Scientist: The target is an AsnC family transcriptional regulator from Rhodobacterales, possibly just one domain: MRCVFVNIRCKPGTSYKVAEDIALREFHSELYSTSGPFDLLLKLYISDKDDVGKFINENLLQIPNIERTETTLTFKAF

The starting nanobody, numbered sequentially like the target, is: QVKLQESGGGLVQPGESLTLSCAVSVRLSDFLLAGWYRQAPGKQREMVASIADSGKTRYLDSVKGRFTVSRDNTKNTVKLQMNSLKPEDTAIYYCNAARFDDALLVDYWGQGTQVTVSS

Predicted starting complex, target first:
């Protein structure tokens, strides 16, 4: 399992709708409401056998009201 | 402070119906998501039905068409109507609800109620 962090910028006023859609799909490990250039921070685990980019495109980027994302792959937890 | 209390479980025959109810001790409209999970002995807990504050729902494939989740924000209750029950539905059913506490979306859980469908 690989740990991935995704920063999510939502259309203004829609972050709770985006959070609902993420929560309903149940692929998150943790979901945070954040300040600054992004509105949500998503922590998730992806199987080592799966393509991260494909997973994000098929599951996350299909959610309405997401304006952009920044994905951080991790190598090792200390 | 936040407490979820399930009721309505029991022993039934295949094909019968049950209604589970979950009383939430605080304002249910503050919760982004509410719903029901189940766990059979030796198995992992699985989502059965979820309902968002917007009214949007999601169901486990094996229960679609048989189970209906609803929430009543005025009574602070979440319900699961279970029709056409099968022995494979036998499990402890847990009420779940999630809201943002500070920055984090936090899950709250009930104690569980047993549903047994005789084989």
């Amino acid at each position: 399992m690989r740990c991935v962090f995704v920063n999510i910028r939502c259309k203004p006023g829609t972050s709770y709708k985006v959070a609902e859609d993420i929560a309903l799909r149940e692929f998150h490990s943790e979901l945070y409401s954040t300040s600054g250039p992004f509105d949500l921070l998503l922590k998730l685990y992806i199987s080592d056998k799966d393509d991260v980019g494909k997973f994000i495109n098929e599951n996350l980027l299909q959610i309405p009201n997401i304006e952009r994302t920044e994905t951080t792959l991790t190598f090792k937890a200390f | 402070q936040v407490k979820l209390q399930e009721s309505g479980g029991g022993l039934v025959q295949p094909g019968e119906s049950l209604t589970l109810s979950c009383a939430v001790s605080v304002r249910l409209s503050d919760f982004l998501l509410a719903g029901w999970y189940r766990q059979a002995p030796g198995k992992q807990r699985e989502m059965v039905a979820s309902i968002a504050d917007s009214g949007k729902t999601r169901y486990l494939d094996s229960v679609k068409g048989r189970f209906t989740v609803s929430r009543d924000n005025t009574k602070n209750t979440v319900k699961l109507q279970m029709n056409s029950l099968k022995p494979e539905d036998t499990a402890i059913y847990y009420c779940n609800a999630a809201r943002f506490d500070d920055a984090l979306l936090v899950d709250y859980w009930g104690q569980g109620t047993q549903v047994t469908v005789s084989s």

Where does it sit?

Colleague: Across a helical stretch of the target (Y16 to R25), a loop (E26, H28) and a strand (E30 to S33). The nanobody's CDR1 and CDR2 face the helix, framework Y37 and M47 meet target E26, and CDR3 runs along the strand. All structures and effects here are computed, not measured.

Scientist: Call the best design so far the parent. What do the binder swaps A52R and L105V do?

Colleague: They are predicted to diminish binding sharply. In the parent, A52 rests against target E20, while L105 packs and pairs backbones with target L31. The variant has no reliable pose, so neither swap can be singled out.

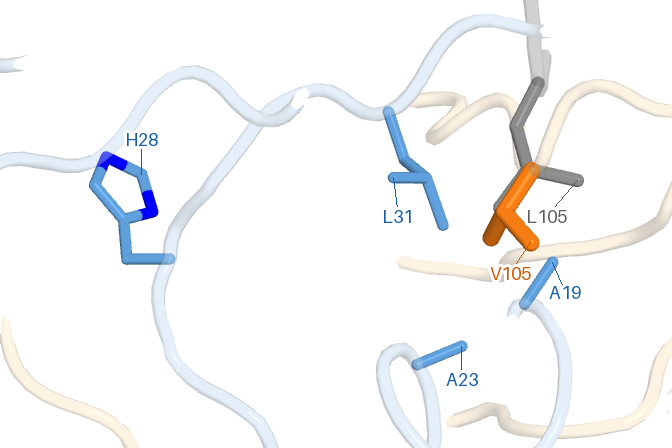
L105V near target A19, A23, H28 and L31, with the old side chain gray, the new one orange and target residues blue. In every panel, a dashed line is a polar contact in that particular model; the text follows the consensus of the predictions, so the two can differ.

Scientist: What about L33I with A98Q?

Colleague: Computed binding goes up. I33 keeps leucine's contacts with target A23 and L24, and Q98 in CDR3 grazes target A23 and H28, which alanine did not steadily reach. Either could improve the fit. This variant becomes the parent.

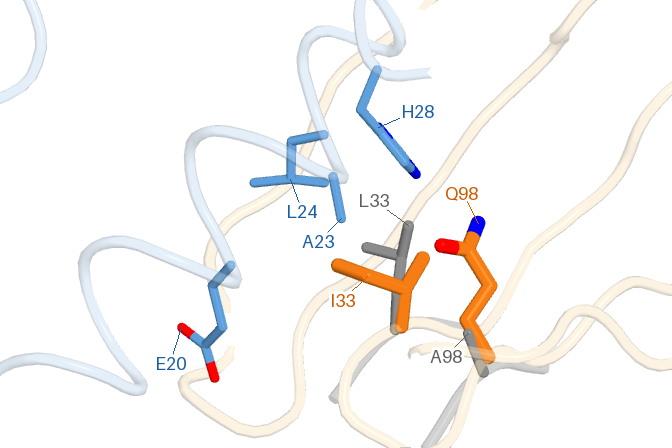
L33I and A98Q beside target E20, A23, L24 and H28.

Scientist: L32K and A103S?

Colleague: That variant ranks far lower, with no dependable pose. The parent's L32 covers target A19 and E20, and A103 makes a backbone hydrogen bond to target S33. Lysine might seem suited to E20, but partly burying its charge could be costly.

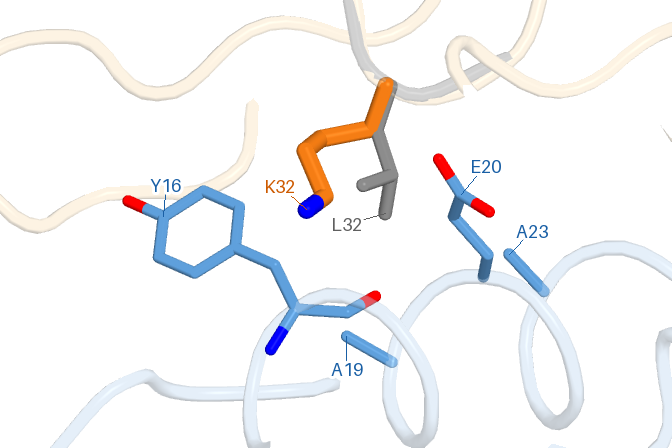
L32K overlaid on the parent's pose, near target Y16, A19, E20 and A23.

Scientist: And D53K with L104S?

Colleague: It is predicted to bind much more weakly. K53 only brushes target E20, as aspartate did, forming no salt bridge. S104 keeps leucine's contact with target Y32 but loses E30, perhaps because it is too short. Binder Y37 and R58 also lose contacts with target E26.

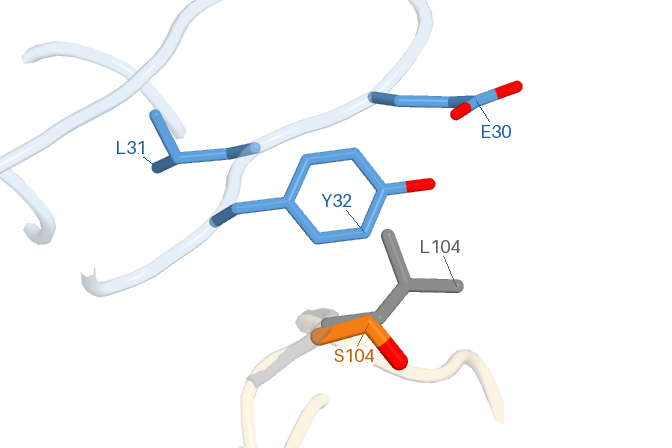
L104S beside target E30, L31 and Y32.

Scientist: How do L32I, S50F, R58Y and F100L fare together?

Colleague: They underperform badly in silico. I32 adds target Y16, and F50, like serine, hardly reaches target L24. Y58 still lies against L24 but loses arginine's hydrogen bond to that backbone and its salt bridge to target E26. F100 spanned target Y16, A19, L31, Y32 and S33, whereas leucine reaches only S33. Those losses plausibly outweigh the gain.

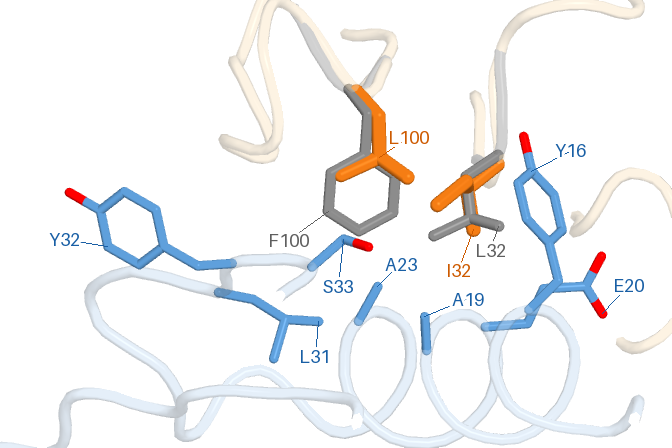
L32I and F100L among target Y16, A19, E20, A23, L31, Y32 and S33.

Scientist: Suppose we make I33M, K56M, A103W and L104Y.

Colleague: Computed binding goes down steeply, and the placement becomes uncertain. Methionine cannot keep K56's salt bridge to target D21, and two large rings may crowd the target strand. I33's packing on the helix is also at stake.

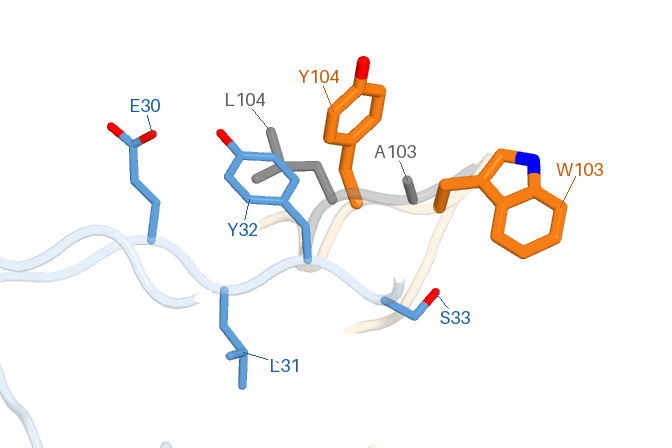
L104Y and A103W beside target E30, L31, Y32 and S33.

Scientist: What happens with L32Y, K56E, F100A and A103S?

Colleague: The variant ranks far lower and docks differently. Binder Y32 now hydrogen-bonds to target D51, E56 pairs with target K54, and S103 meets target L73 and F75. A100 has no steady partner. Removing the phenyl ring and reversing the charge facing target D21 may undermine the original site.

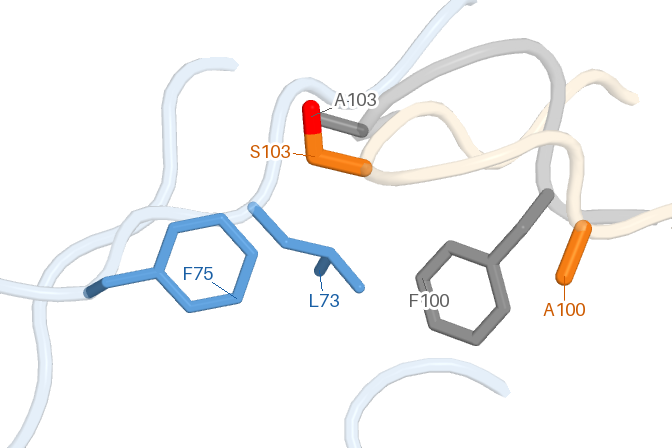
A103S and F100A with target L73 and F75, the parent overlaid on the variant's pose.

Scientist: A52Y and F100M?

Colleague: They are predicted to diminish binding greatly, leaving no trustworthy pose. Tyrosine may not fit where alanine meets target E20, and flexible methionine may poorly replace a flat ring lying between the target's helix and strand.

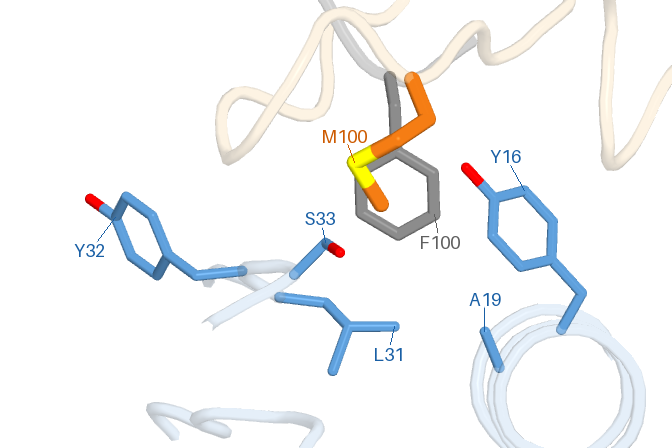
F100M overlaid on the parent's pose, near target Y16, A19, L31, Y32 and S33.

Scientist: How about R58K with Q98R?

Colleague: It underperforms in silico. K58 still packs against target L24 but loses the backbone hydrogen bond and the bridge to target E26. R98 takes over that bridge and hydrogen-bonds to the backbone of target A23, while binder L104 loses target E30. Relocating the arginine apparently fails to compensate.

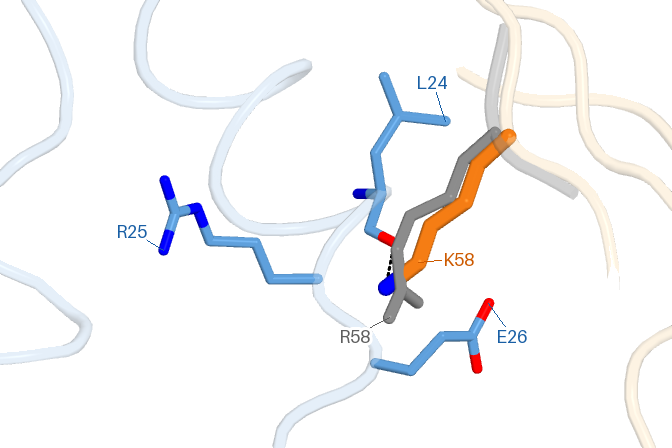
R58K beside target L24, R25 and E26.

Scientist: D53S and A103F?

Colleague: Computed binding goes down. S53 gains a hydrogen bond to target E20, but neighboring binder S54 loses its backbone bond to that residue. F103 keeps the backbone bond to target S33 and adds nothing for its bulk. The loss could come from either swap.

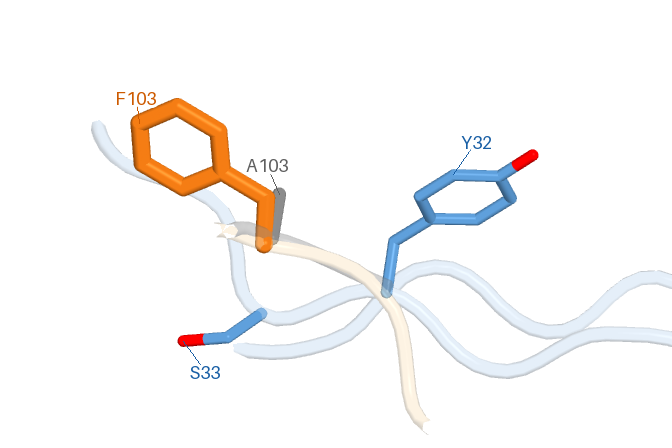
A103F beside target Y32 and S33.

Scientist: What of L32V, I33F, S54Y and K56R?

Colleague: That variant is predicted to bind far more weakly, and no convincing pose emerges. All four positions face the target helix. S54 hydrogen-bonds to target E20 through both backbone and side chain, an arrangement that tyrosine might disrupt, though the other swaps could matter as much.

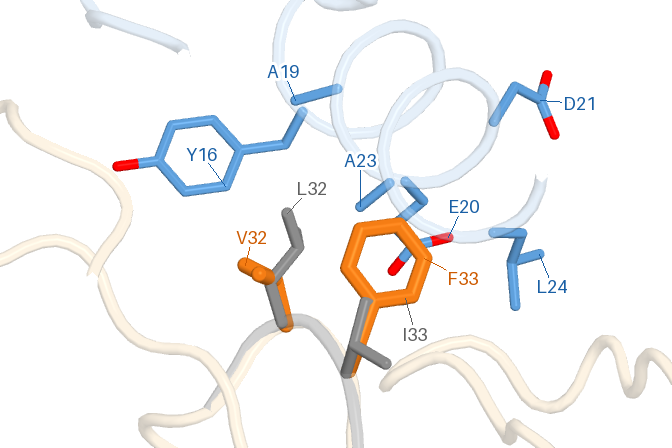
I33F and L32V overlaid on the parent's pose, near target Y16, A19, E20, D21, A23 and L24.

Scientist: And A103G with V106T?

Colleague: They are predicted to boost binding, and both are carried forward. G103 retains the backbone bond to target S33, and T106, like valine, has no steady target contact. The contacts don't explain the gain, though glycine may let CDR3 bend more comfortably.

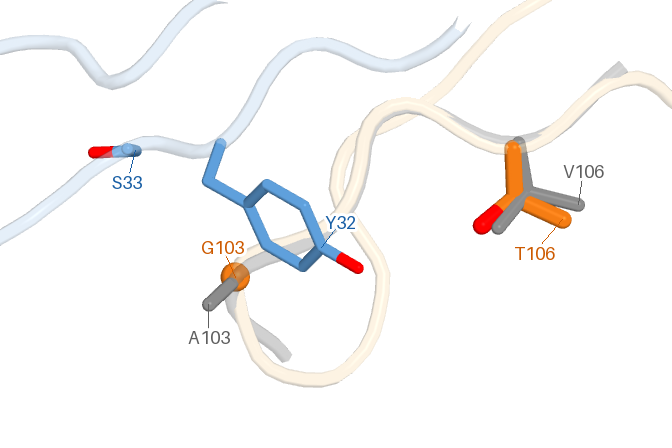
A103G and V106T, with target Y32 and S33.

Scientist: L32Y with F100N?

Colleague: It ranks far lower, without a credible pose. Small, polar asparagine is probably a poor substitute for F100 against target A19, L31 and Y32. Tyrosine may also be too large where binder L32 meets the helix.

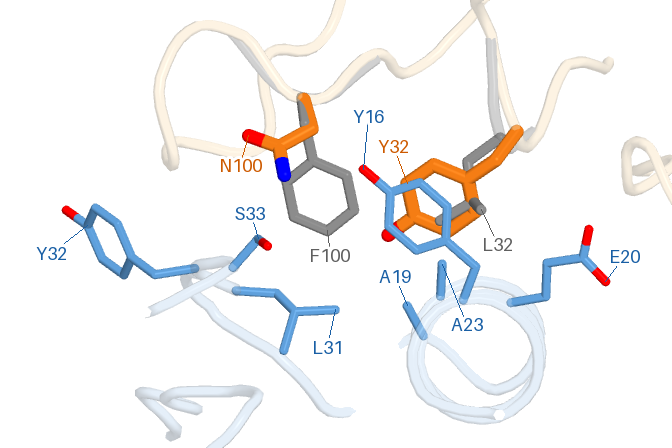
F100N and L32Y overlaid on the parent's pose, near target Y16, A19, E20, A23, L31, Y32 and S33.

Scientist: What do R58T and L104I do?

Colleague: The variant underperforms the parent in silico. Arginine packed against target L24 and R25 and hydrogen-bonded to the L24 backbone, while threonine only skims L24. I104 keeps target Y32 but loses E30, as serine did. Reach seems to matter at both positions.

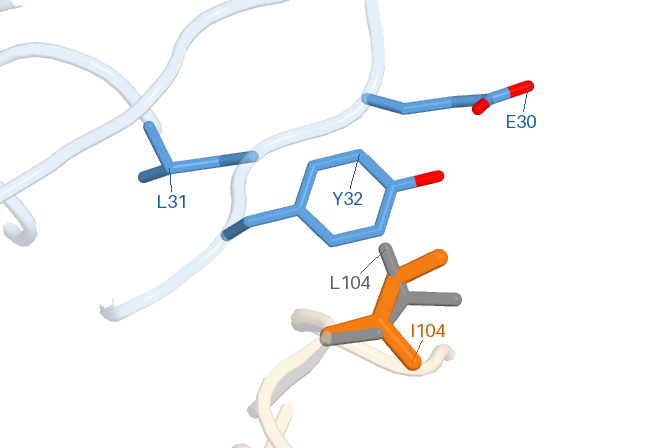
L104I beside target E30, L31 and Y32.

Scientist: S29A and D53L?

Colleague: Computed binding is about unchanged, so the parent stays. Binder position 29 makes no steady contact either way, and L53 grazes target E20 just as aspartate did. Removing that negative charge brings no evident benefit.

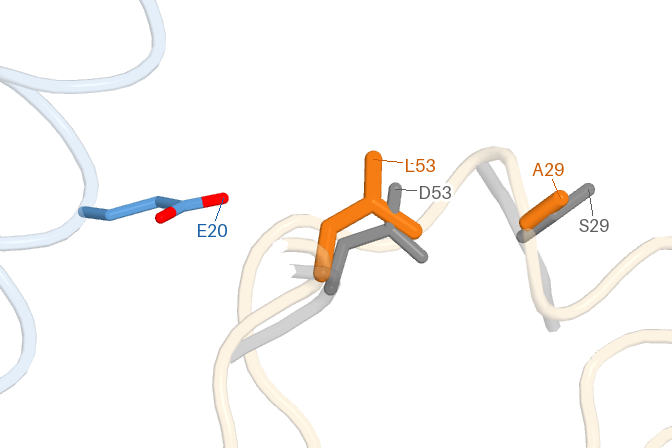
D53L and S29A, with target E20.

Scientist: What about S29A with A34G, S50L and D107A?

Colleague: This variant outperforms in silico and becomes the parent. S50 in CDR2 scarcely reached target L24, but leucine packs against both L24 and E26. The other three positions have no steady target contact before or after. Filling that gap is a likely explanation, although no variant tests S50L alone.

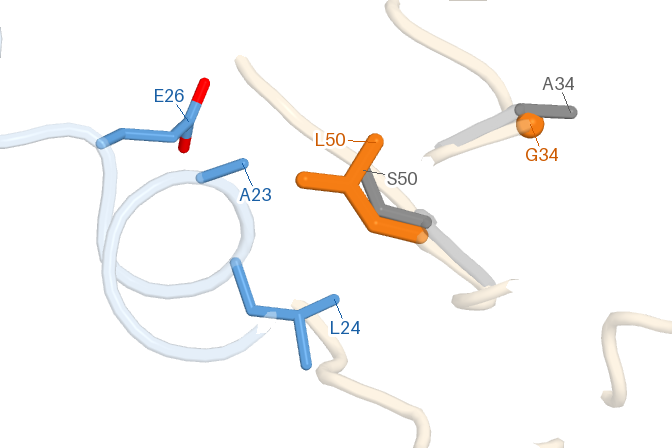
S50L and A34G near target A23, L24 and E26.

Scientist: I33Y and D53N?

Colleague: They are predicted to diminish binding severely. Y33 keeps target A23 but loses L24. N53 only brushes target E20, losing the backbone hydrogen bond that D53 makes in this parent. Binder R58 gains a bond to the backbone of target R25 but stops packing on L24. Since D53L was tolerated earlier, I suspect the tyrosine.

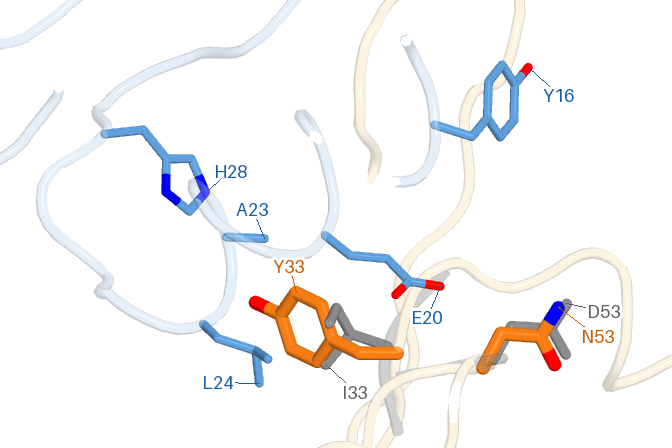
I33Y and D53N near target Y16, E20, A23, L24 and H28.

Scientist: Which design comes out best overall?

Colleague: The one carrying S29A, L33I, A34G, S50L, A98Q, A103G, V106T and D107A. It ranks far higher than the start, with a confidently predicted interface: QVKLQESGGGLVQPGESLTLSCAVSVRLADFLIGGWYRQAPGKQREMVALIADSGKTRYLDSVKGRFTVSRDNTKNTVKLQMNSLKPEDTAIYYCNAQRFDDGLLTAYWGQGTQVTVSS

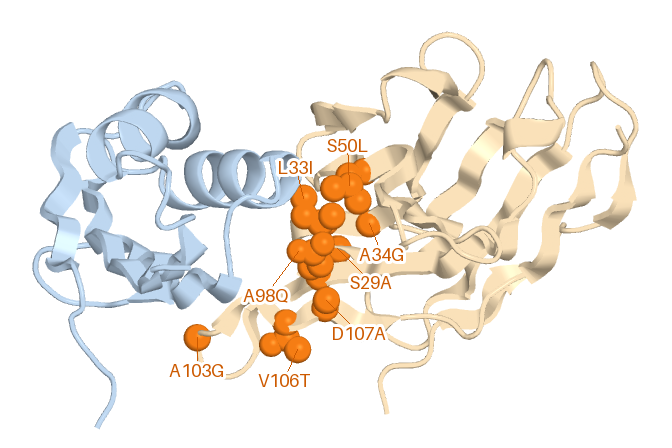
The final complex, with the target pale blue, the binder pale orange and side chains that differ from the start as orange spheres.

Scientist: So what does this target want from a binder?

Colleague: The predictions favor aliphatic side chains over its helix: binder L32 on target A19 and E20, I33 on A23 and L24, and L50 on L24 and E26. They favor polar partners for its acidic residues: binder S54 for target E20, K56 for D21, and R58 and Y37 for E26.

Along the strand, they favor binder F100 reaching across to the helix, L104 against target E30 and Y32, and backbone hydrogen bonds from binder G103 and L105 to target S33 and L31.

They argue against replacing binder L32, R58, F100 or L104, removing the positive charge at 56, and putting bulky rings at 33, 52, 54 or 103. Because the swaps always come in groups, these preferences remain inferences.